Editing a nanobody against the Rhodomicrobium head decoration protein

The target is the head decoration protein of Rhodomicrobium: MTVFHEGRHPGAYIVGEVEYLSRETVTFASGAVVEPGTVVARVTASEKYVPLDPSKNDGSQTADGISFGHVDASAADAVGVITERLTAVSAAELLWPAGITEAQKTAALTALRAKHIKAR

The starting nanobody, numbered sequentially like the target, is: QVQLVESGGGSVQAGGSLRLSCAASGQTFSDLFSGWFRQAPGKEREGVAALAGDEGKSYYADSVKGRFTVSLDNAKNTVYLQMNSLKPEDTALYYCAAVIELDDGYSTSNIFKYWGQGTQVTVSA

Modelled complex:
Amino acid sequence: MTVFHEGRHPGAYIVGEVEYLSRETVTFASGAVVEPGTVVARVTASEKYVPLDPSKNDGSQTADGISFGHVDASAADAVGVITERLTAVSAAELLWPAGITEAQKTAALTALRAKHIKAR
Amino acid sequence: QVQLVESGGGSVQAGGSLRLSCAASGQTFSDLFSGWFRQAPGKEREGVAALAGDEGKSYYADSVKGRFTVSLDNAKNTVYLQMNSLKPEDTALYYCAAVIELDDGYSTSNIFKYWGQGTQVTVSA
């Protein structure tokens, strides 16, 4: 379950990025309200984005980006912006699914580093 | 200590092609993240393309995908921007930029530390 934090600013986790290159506009799949800083994944079959879920095997288990802003996909798919590449981020500002282990966080950060998203 | 020198700018008619070059000294491009930026008069500078020199991965702004290609010549320590199917909207001063590490403490709007002088590209209708 994604933890929601009222008042979080879009992009607060960003230490540095490449303007016009680092962000991507994507479709978030119906089912969640996504807060800024939420680590997200792409479902392989639909190519839609959801909060990271290490328990899945449909692509949701592999980190692919970080939500830039608030996205309300609770009732239907919604368009949102993610940090998808070429960005330095603050590890302390990232939001993780409840119950995630340190090993699972490390795996997610490794997946993000392959996209040149580096947490510190 | 990284110096970047752009060349290859000029004037061309719409539909034409140009190839920009960026030669580096002080560091090899294979150890750098590099990119091309452009700024038209009265507009904000925008990122056009980026290259992670180590893996050769390239990234493109939507406005140039399919038309522009970045590449690296390690022997000449030079990054190229091949610009095809040019449009008047591509008219701008084009900059080469680079950084050693993505998390080098730069602001959220720009992670690149080293910049060239810029080379003008003018595309006439």
């Amino acid at each position: 379950m994604t933890v929601f934090h009222e008042g979080r600013h879009p992009g607060a986790y960003i230490v540095g990025e490449v303007e016009y290159l680092s962000r991507e506009t994507v479709t978030f799949a119906s089912g969640a309200v996504v807060e800024p800083g939420t680590v997200v994944a792409r479902v392989t079959a639909s190519e839609k984005y959801v909060p990271l879920d290490p328990s899945k095997n449909d692509g949701s288990q592999t980190a692919d980006g970080i939500s830039f802003g608030h996205v309300d996909a609770s009732a239907a798919d919604a368009v949102g912006v993610i940090t998808e590449r070429l960005t330095a981020v603050s590890a302390a500002e990232l939001l993780w699914p409840a119950g995630i282990t340190e090993a699972q966080k490390t795996a997610a950060l490794t997946a993000l580093r392959a996209k040149h998203i580096k947490a510190r | 200590q990284v110096q970047l020198v752009e060349s290859g700018g000029g004037s061309v008619q719409a539909g034409g092609s140009l190839r920009l070059s960026c030669a580096a000294s002080g560091q090899t491009f294979s150890d750098l993240f590099s990119g091309w930026f452009r700024q038209a008069p009265g507009k904000e500078r925008e990122g056009v393309a980026a290259l992670a020199g180590d893996e050769g991965k390239s990234y493109y702004a939507d406005s140039v995908k399919g038309r522009f290609t970045v590449s690296l010549d390690n022997a000449k320590n030079t990054v190229y921007l091949q610009m095809n199917s040019l449009k008047p909207e591509d008219t701008a001063l084009y900059y080469c930029a680079a950084v050693i590490e993505l998390d080098d403490g730069y602001s959220t709007s720009n992670i690149f530390k080293y910049w060239g002088q810029g080379t003008q590209v003018t595309v006439s209708a």

All structures and binding effects described here are computed, not measured.

Step 1. S109R replaces a CDR3 serine that only grazes target Glu17. Incorporating it is predicted to boost affinity, and it is kept. Arg109 forms a salt bridge and backbone hydrogen bond with target Glu19, while binder residues 108 and 110 bond to the Glu17 backbone. Complementary charge probably helps align CDR3 along this target strand.

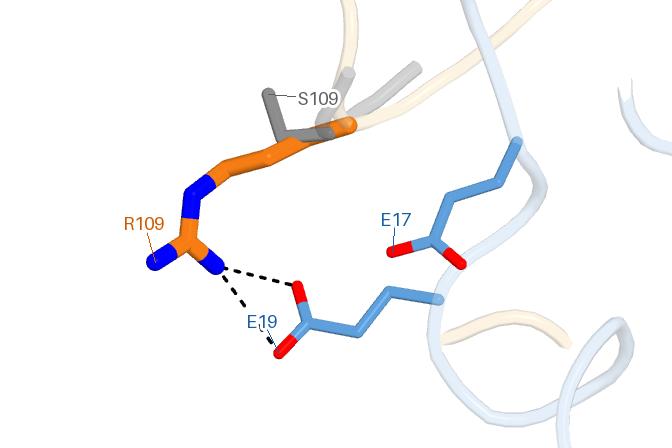
S109R near target Glu17 and Glu19, with the old side chain gray, the new one orange and target residues blue. Throughout, dashed lines are the polar contacts of just the one model drawn; the discussion ignores those that don't recur across predictions.

Step 2. S107R changes a CDR3 serine in faint contact with target Val15 and Gly16. It is expected to weaken the complex and is dropped. Arg107 hydrogen-bonds to the target backbone at Ile14 and Val15, but binder Asp103 loses its salt bridge to target Lys118 and like charges approach elsewhere, perhaps outweighing the gain.

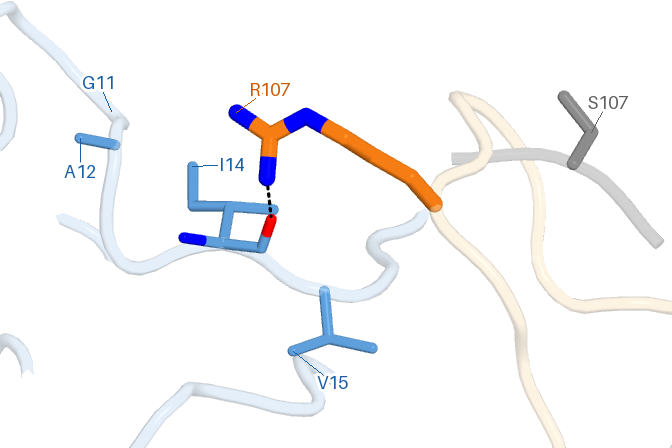
S107R near target Gly11, Ala12, Ile14 and Val15, with the old binder superposed on the new pose.

Step 3. D54E/E55D/S107R combines that arginine with changes to two CDR2 residues that brush target His116. Predicted affinity increases relative to the running best, and all three edits are kept. Glu54 pairs with target Arg113, Asp55 hydrogen-bonds to His116, and Arg107 bonds to the target backbone at Ala12 and Ile14, although Arg109's salt bridge lapses. Since S107R alone fared worse, the CDR2 pair likely makes the difference.

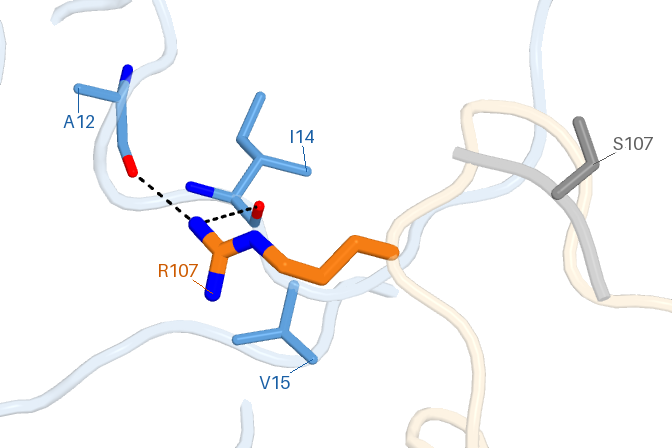
S107R near target Ala12, Ile14 and Val15, with the old binder superposed on the new pose.

Step 4. D104T/I111V alters CDR3 at Asp104, which has no stable contact, and Ile111, which rests on target Gly16 and bonds to the Glu17 backbone. Modelled affinity moves upward, and both edits are carried forward. Thr104 still makes no stable contact, Val111 also packs against Glu17, and binder Asn110 bonds to that residue's backbone, while Glu54 loses its salt bridge. The smaller valine may seat the strand better, but neither edit is tested alone.

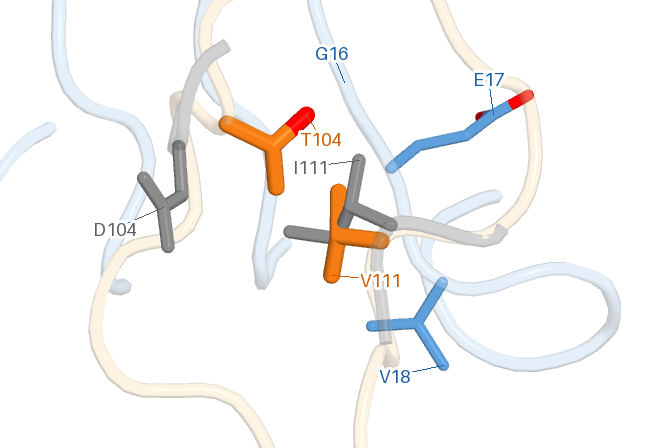
I111V and D104T, with target Gly16, Glu17 and Val18.

Step 5. L102I/R109E changes a CDR3 leucine lying against target Leu86, Thr87 and His116, and the arginine, which is again paired with target Glu19. The predicted effect is detrimental, and the running best stands. Ile102 touches Thr87 and Ala88 instead, Glu109 scarcely reaches the target, and neighbouring backbone bonds to Glu17 disappear. Repulsion from the target's glutamates is plausible, though the altered packing may contribute.

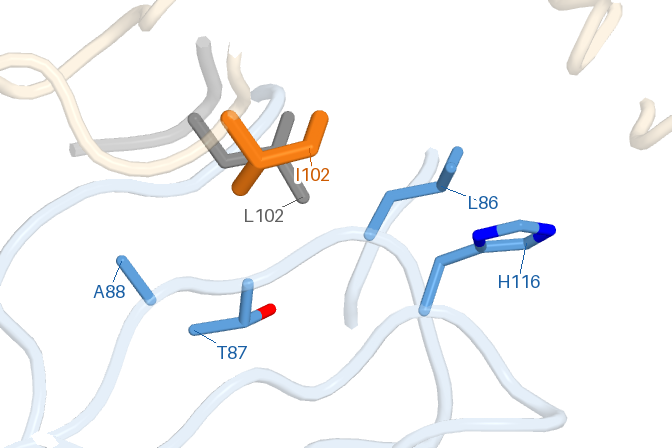
L102I among target Leu86, Thr87, Ala88 and His116.

Step 6. F112R replaces the CDR3 phenylalanine resting on target Val18. The variant's predicted grip loosens sharply, and it is discarded. Arg112 finds no lasting contact and the pose shifts, suggesting that hydrophobic cover of Val18 anchors the binder in a way a charged side chain cannot.

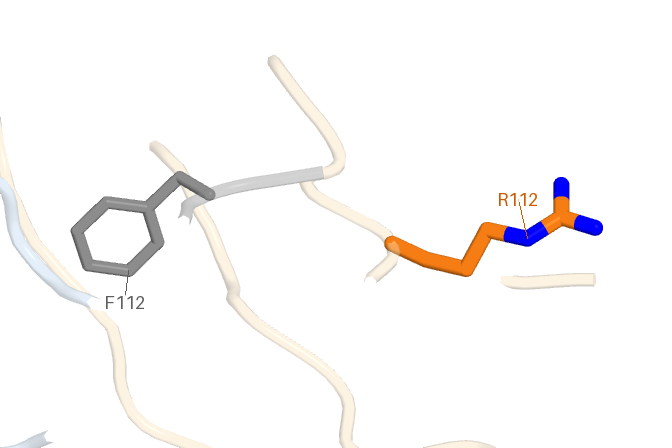
F112R, with the old binder superposed on the new pose and no target residue near enough to draw.

Step 7. F33I/T108S/V111I changes CDR1 Phe33, which contacts target Leu86 and His116, and two CDR3 residues bonded to the backbone of the target's Val15–Glu17 stretch. Incorporating these edits is predicted to reduce affinity, so none is kept. Ser108 and Ile111 preserve their backbone bonds, but Ile33 only skims Leu86. Losing the aromatic ring is a likely, though not isolated, cause.

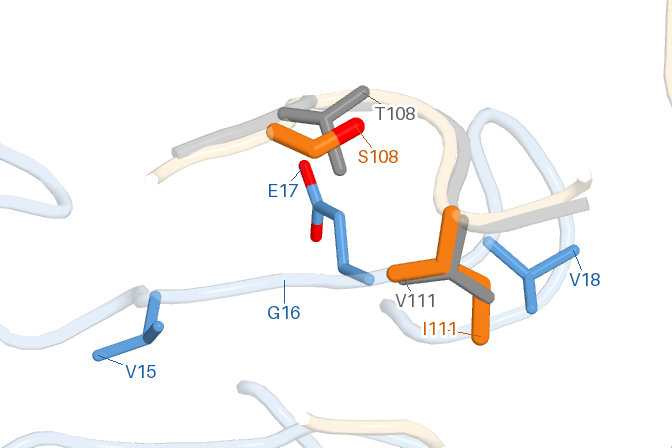
V111I and T108S along target Val15, Gly16, Glu17 and Val18.

Step 8. T108S, now alone, trims the threonine whose backbone bonds to target Val15 and Glu17. It is expected to leave the complex about as strong, and the running best stays. Ser108 keeps those bonds, although binder Asn110 loses its own. The methyl group seems dispensable, which points to the other edits in step 7.

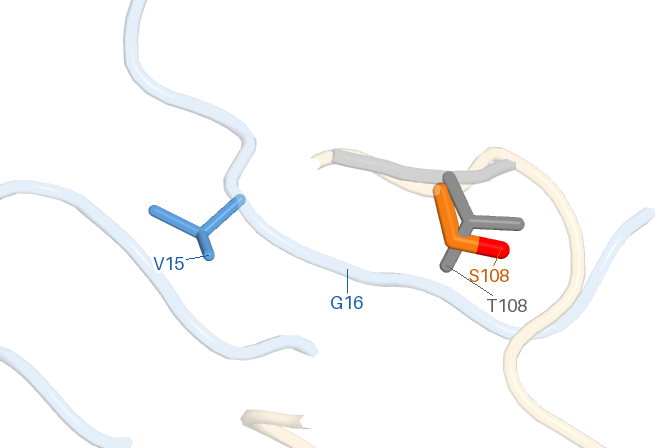
T108S beside target Val15 and Gly16.

Step 9. Y106F/R107K changes a CDR3 tyrosine grazing target Val15 and the arginine bonded to the target backbone at Ala12 and Ile14. Predicted affinity roughly matches the running best, which is retained. Phe106 remains peripheral, and Lys107 keeps the Ala12 bond, so another long, positive hydrogen-bond donor apparently suffices.

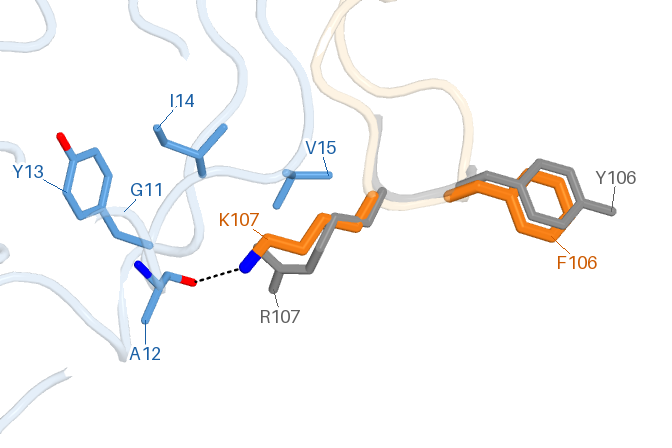
R107K and Y106F near target Gly11 through Val15.

Step 10. A52I/D55I/R107Q alters CDR2 Ala52 and Asp55, which respectively pack against and hydrogen-bond to target His116, along with the backbone-binding Arg107. Computed affinity moves steeply downward, and the edits are dropped. Ile52 adds contact with target Leu86 and Gln107 keeps the Ile14 bond, but Ile55 cannot bond to His116, and binder Lys57 releases target Ala114. Lost polar contacts may be responsible, with no single edit isolated.

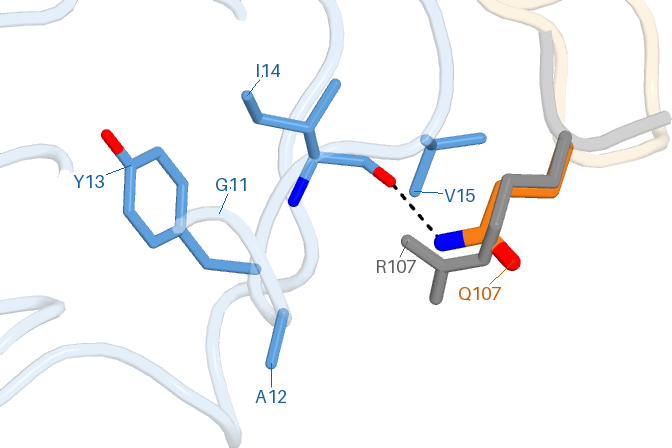
R107Q near target Gly11 through Val15.

Step 11. N110G removes a CDR3 side chain lying against target Glu19, at a position whose backbone bonds to Glu17. The predicted effect is strongly detrimental, so Asn110 stays. Gly110 loses both interactions. Because the backbone bond also lapses in step 8 without evident cost, lost packing and glycine's flexibility are likelier explanations.

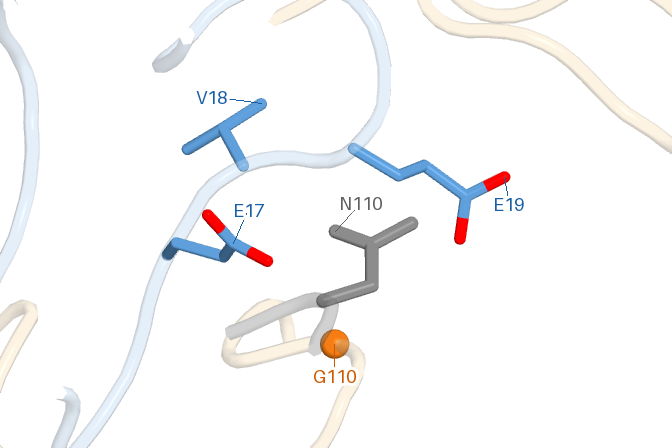
N110G beside target Glu17, Val18 and Glu19.

Step 12. D55N/R109Q neutralizes the binder's partners for target His116 and Glu19. The modelled grip loosens, and neither edit is kept. Asn55 loses the hydrogen bond, while Gln109 retains the backbone bond without the salt bridge. Either charge, or both, may matter.

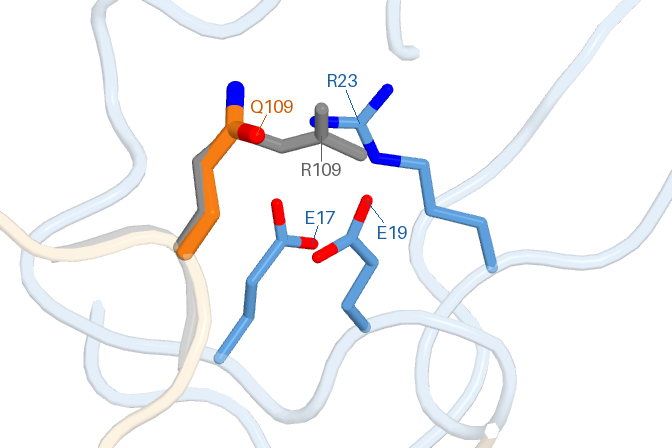
R109Q with target Glu17, Glu19 and Arg23.

Step 13. K57I/V111I replaces the CDR2 lysine bonded to the backbone of target Ala114 and the valine lying over target Gly16 and Glu17. Incorporating them is predicted to reduce affinity, and they are set aside. Ile57 has no side-chain donor and hardly meets the target, whereas Ile111 adds contact with target Val18. The lost bond may explain this, although the extra bulk at 111 could also cost something.

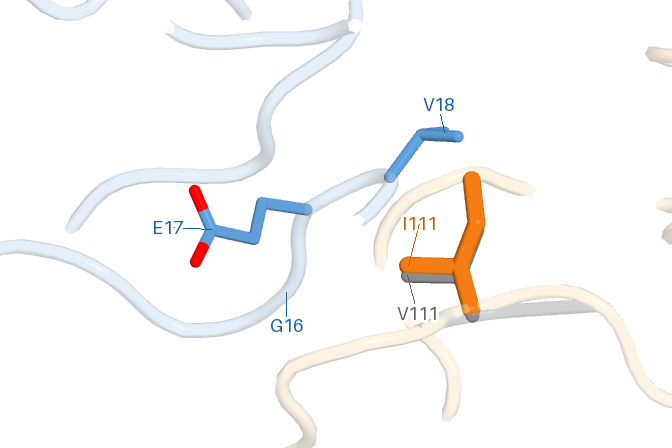
V111I against target Gly16, Glu17 and Val18.

Step 14. D103E/R107M changes the CDR3 aspartate salt-bridged to target Arg120 and the arginine bonded to the backbone of the target's Ala12–Ile14 loop. The pair is expected to weaken the complex greatly and is rejected. Glu103 loses the bridge despite keeping its charge, Met107 makes no stable contact, and binder Leu102 leaves target Leu86 and His116. Side-chain length at 103 and hydrogen bonding at 107 may both matter.

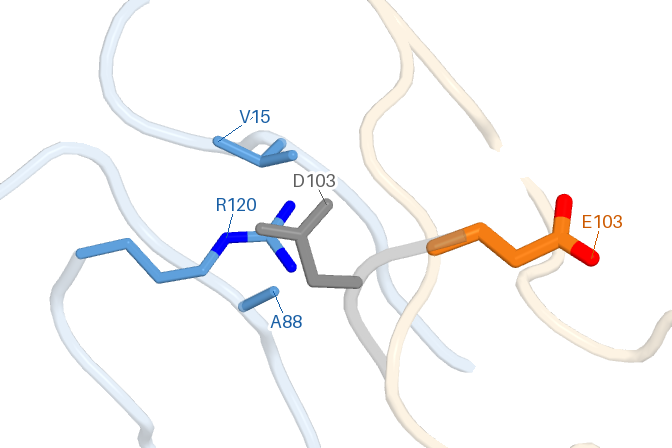
D103E with target Val15, Ala88 and Arg120.

Step 15. D55E/N110G/V111I alters the aspartate bonded to target His116 and two CDR3 residues lying along target Gly16–Glu19. Predicted affinity decreases greatly relative to the running best, which remains. No reliable pose emerges, so contacts cannot explain the result, though N110G alone already brings a large predicted loss.

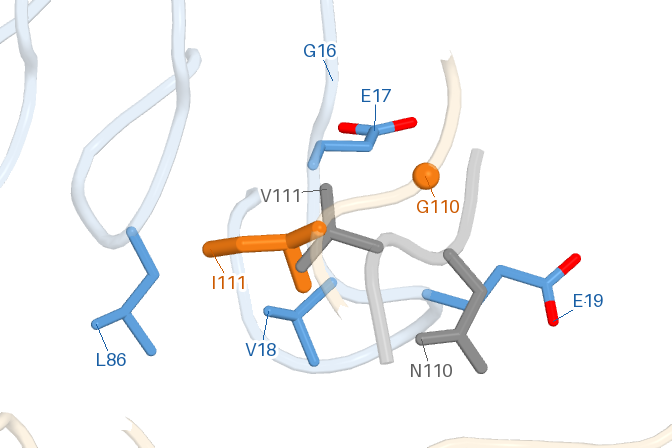
V111I and N110G, with target Gly16 through Glu19 and Leu86.

The overall best is the design from step 4, carrying D54E/E55D/D104T/S107R/S109R/I111V. It is predicted to bind far better than the start, with moderate confidence in the interface.

Its sequence is: QVQLVESGGGSVQAGGSLRLSCAASGQTFSDLFSGWFRQAPGKEREGVAALAGEDGKSYYADSVKGRFTVSLDNAKNTVYLQMNSLKPEDTALYYCAAVIELDTGYRTRNVFKYWGQGTQVTVSA

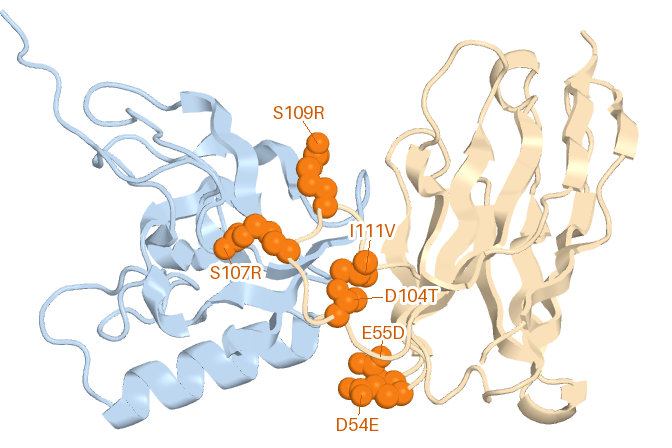
The final complex, with the target pale blue, the binder pale orange and side chains that differ from the start as orange spheres.

The predictions favor a binder whose CDR3 residues 108–111 pair backbone to backbone with the target's Val15–Glu19 stretch. The best-supported side chains are Arg109 opposite target Glu19, Asn110 against that same glutamate, and Phe112 over target Val18. Position 108 accepts threonine or serine, valine is tentatively preferred at 111, and arginine or lysine serves at 107, although arginine does not help when introduced alone.

Around target Leu86 and His116, where the evidence comes from combined edits, the predictions favor hydrophobic packing by the binder's Phe33 and Leu102. Nearby they favor Glu54 and Asp55 at His116, Lys57 at the target's Ala114 backbone, and the short Asp103 opposite target Arg120. They argue most clearly against glycine at 110 and arginine at 112, and more tentatively against an acid at 109 or nonpolar residues at 55, 57 and 107.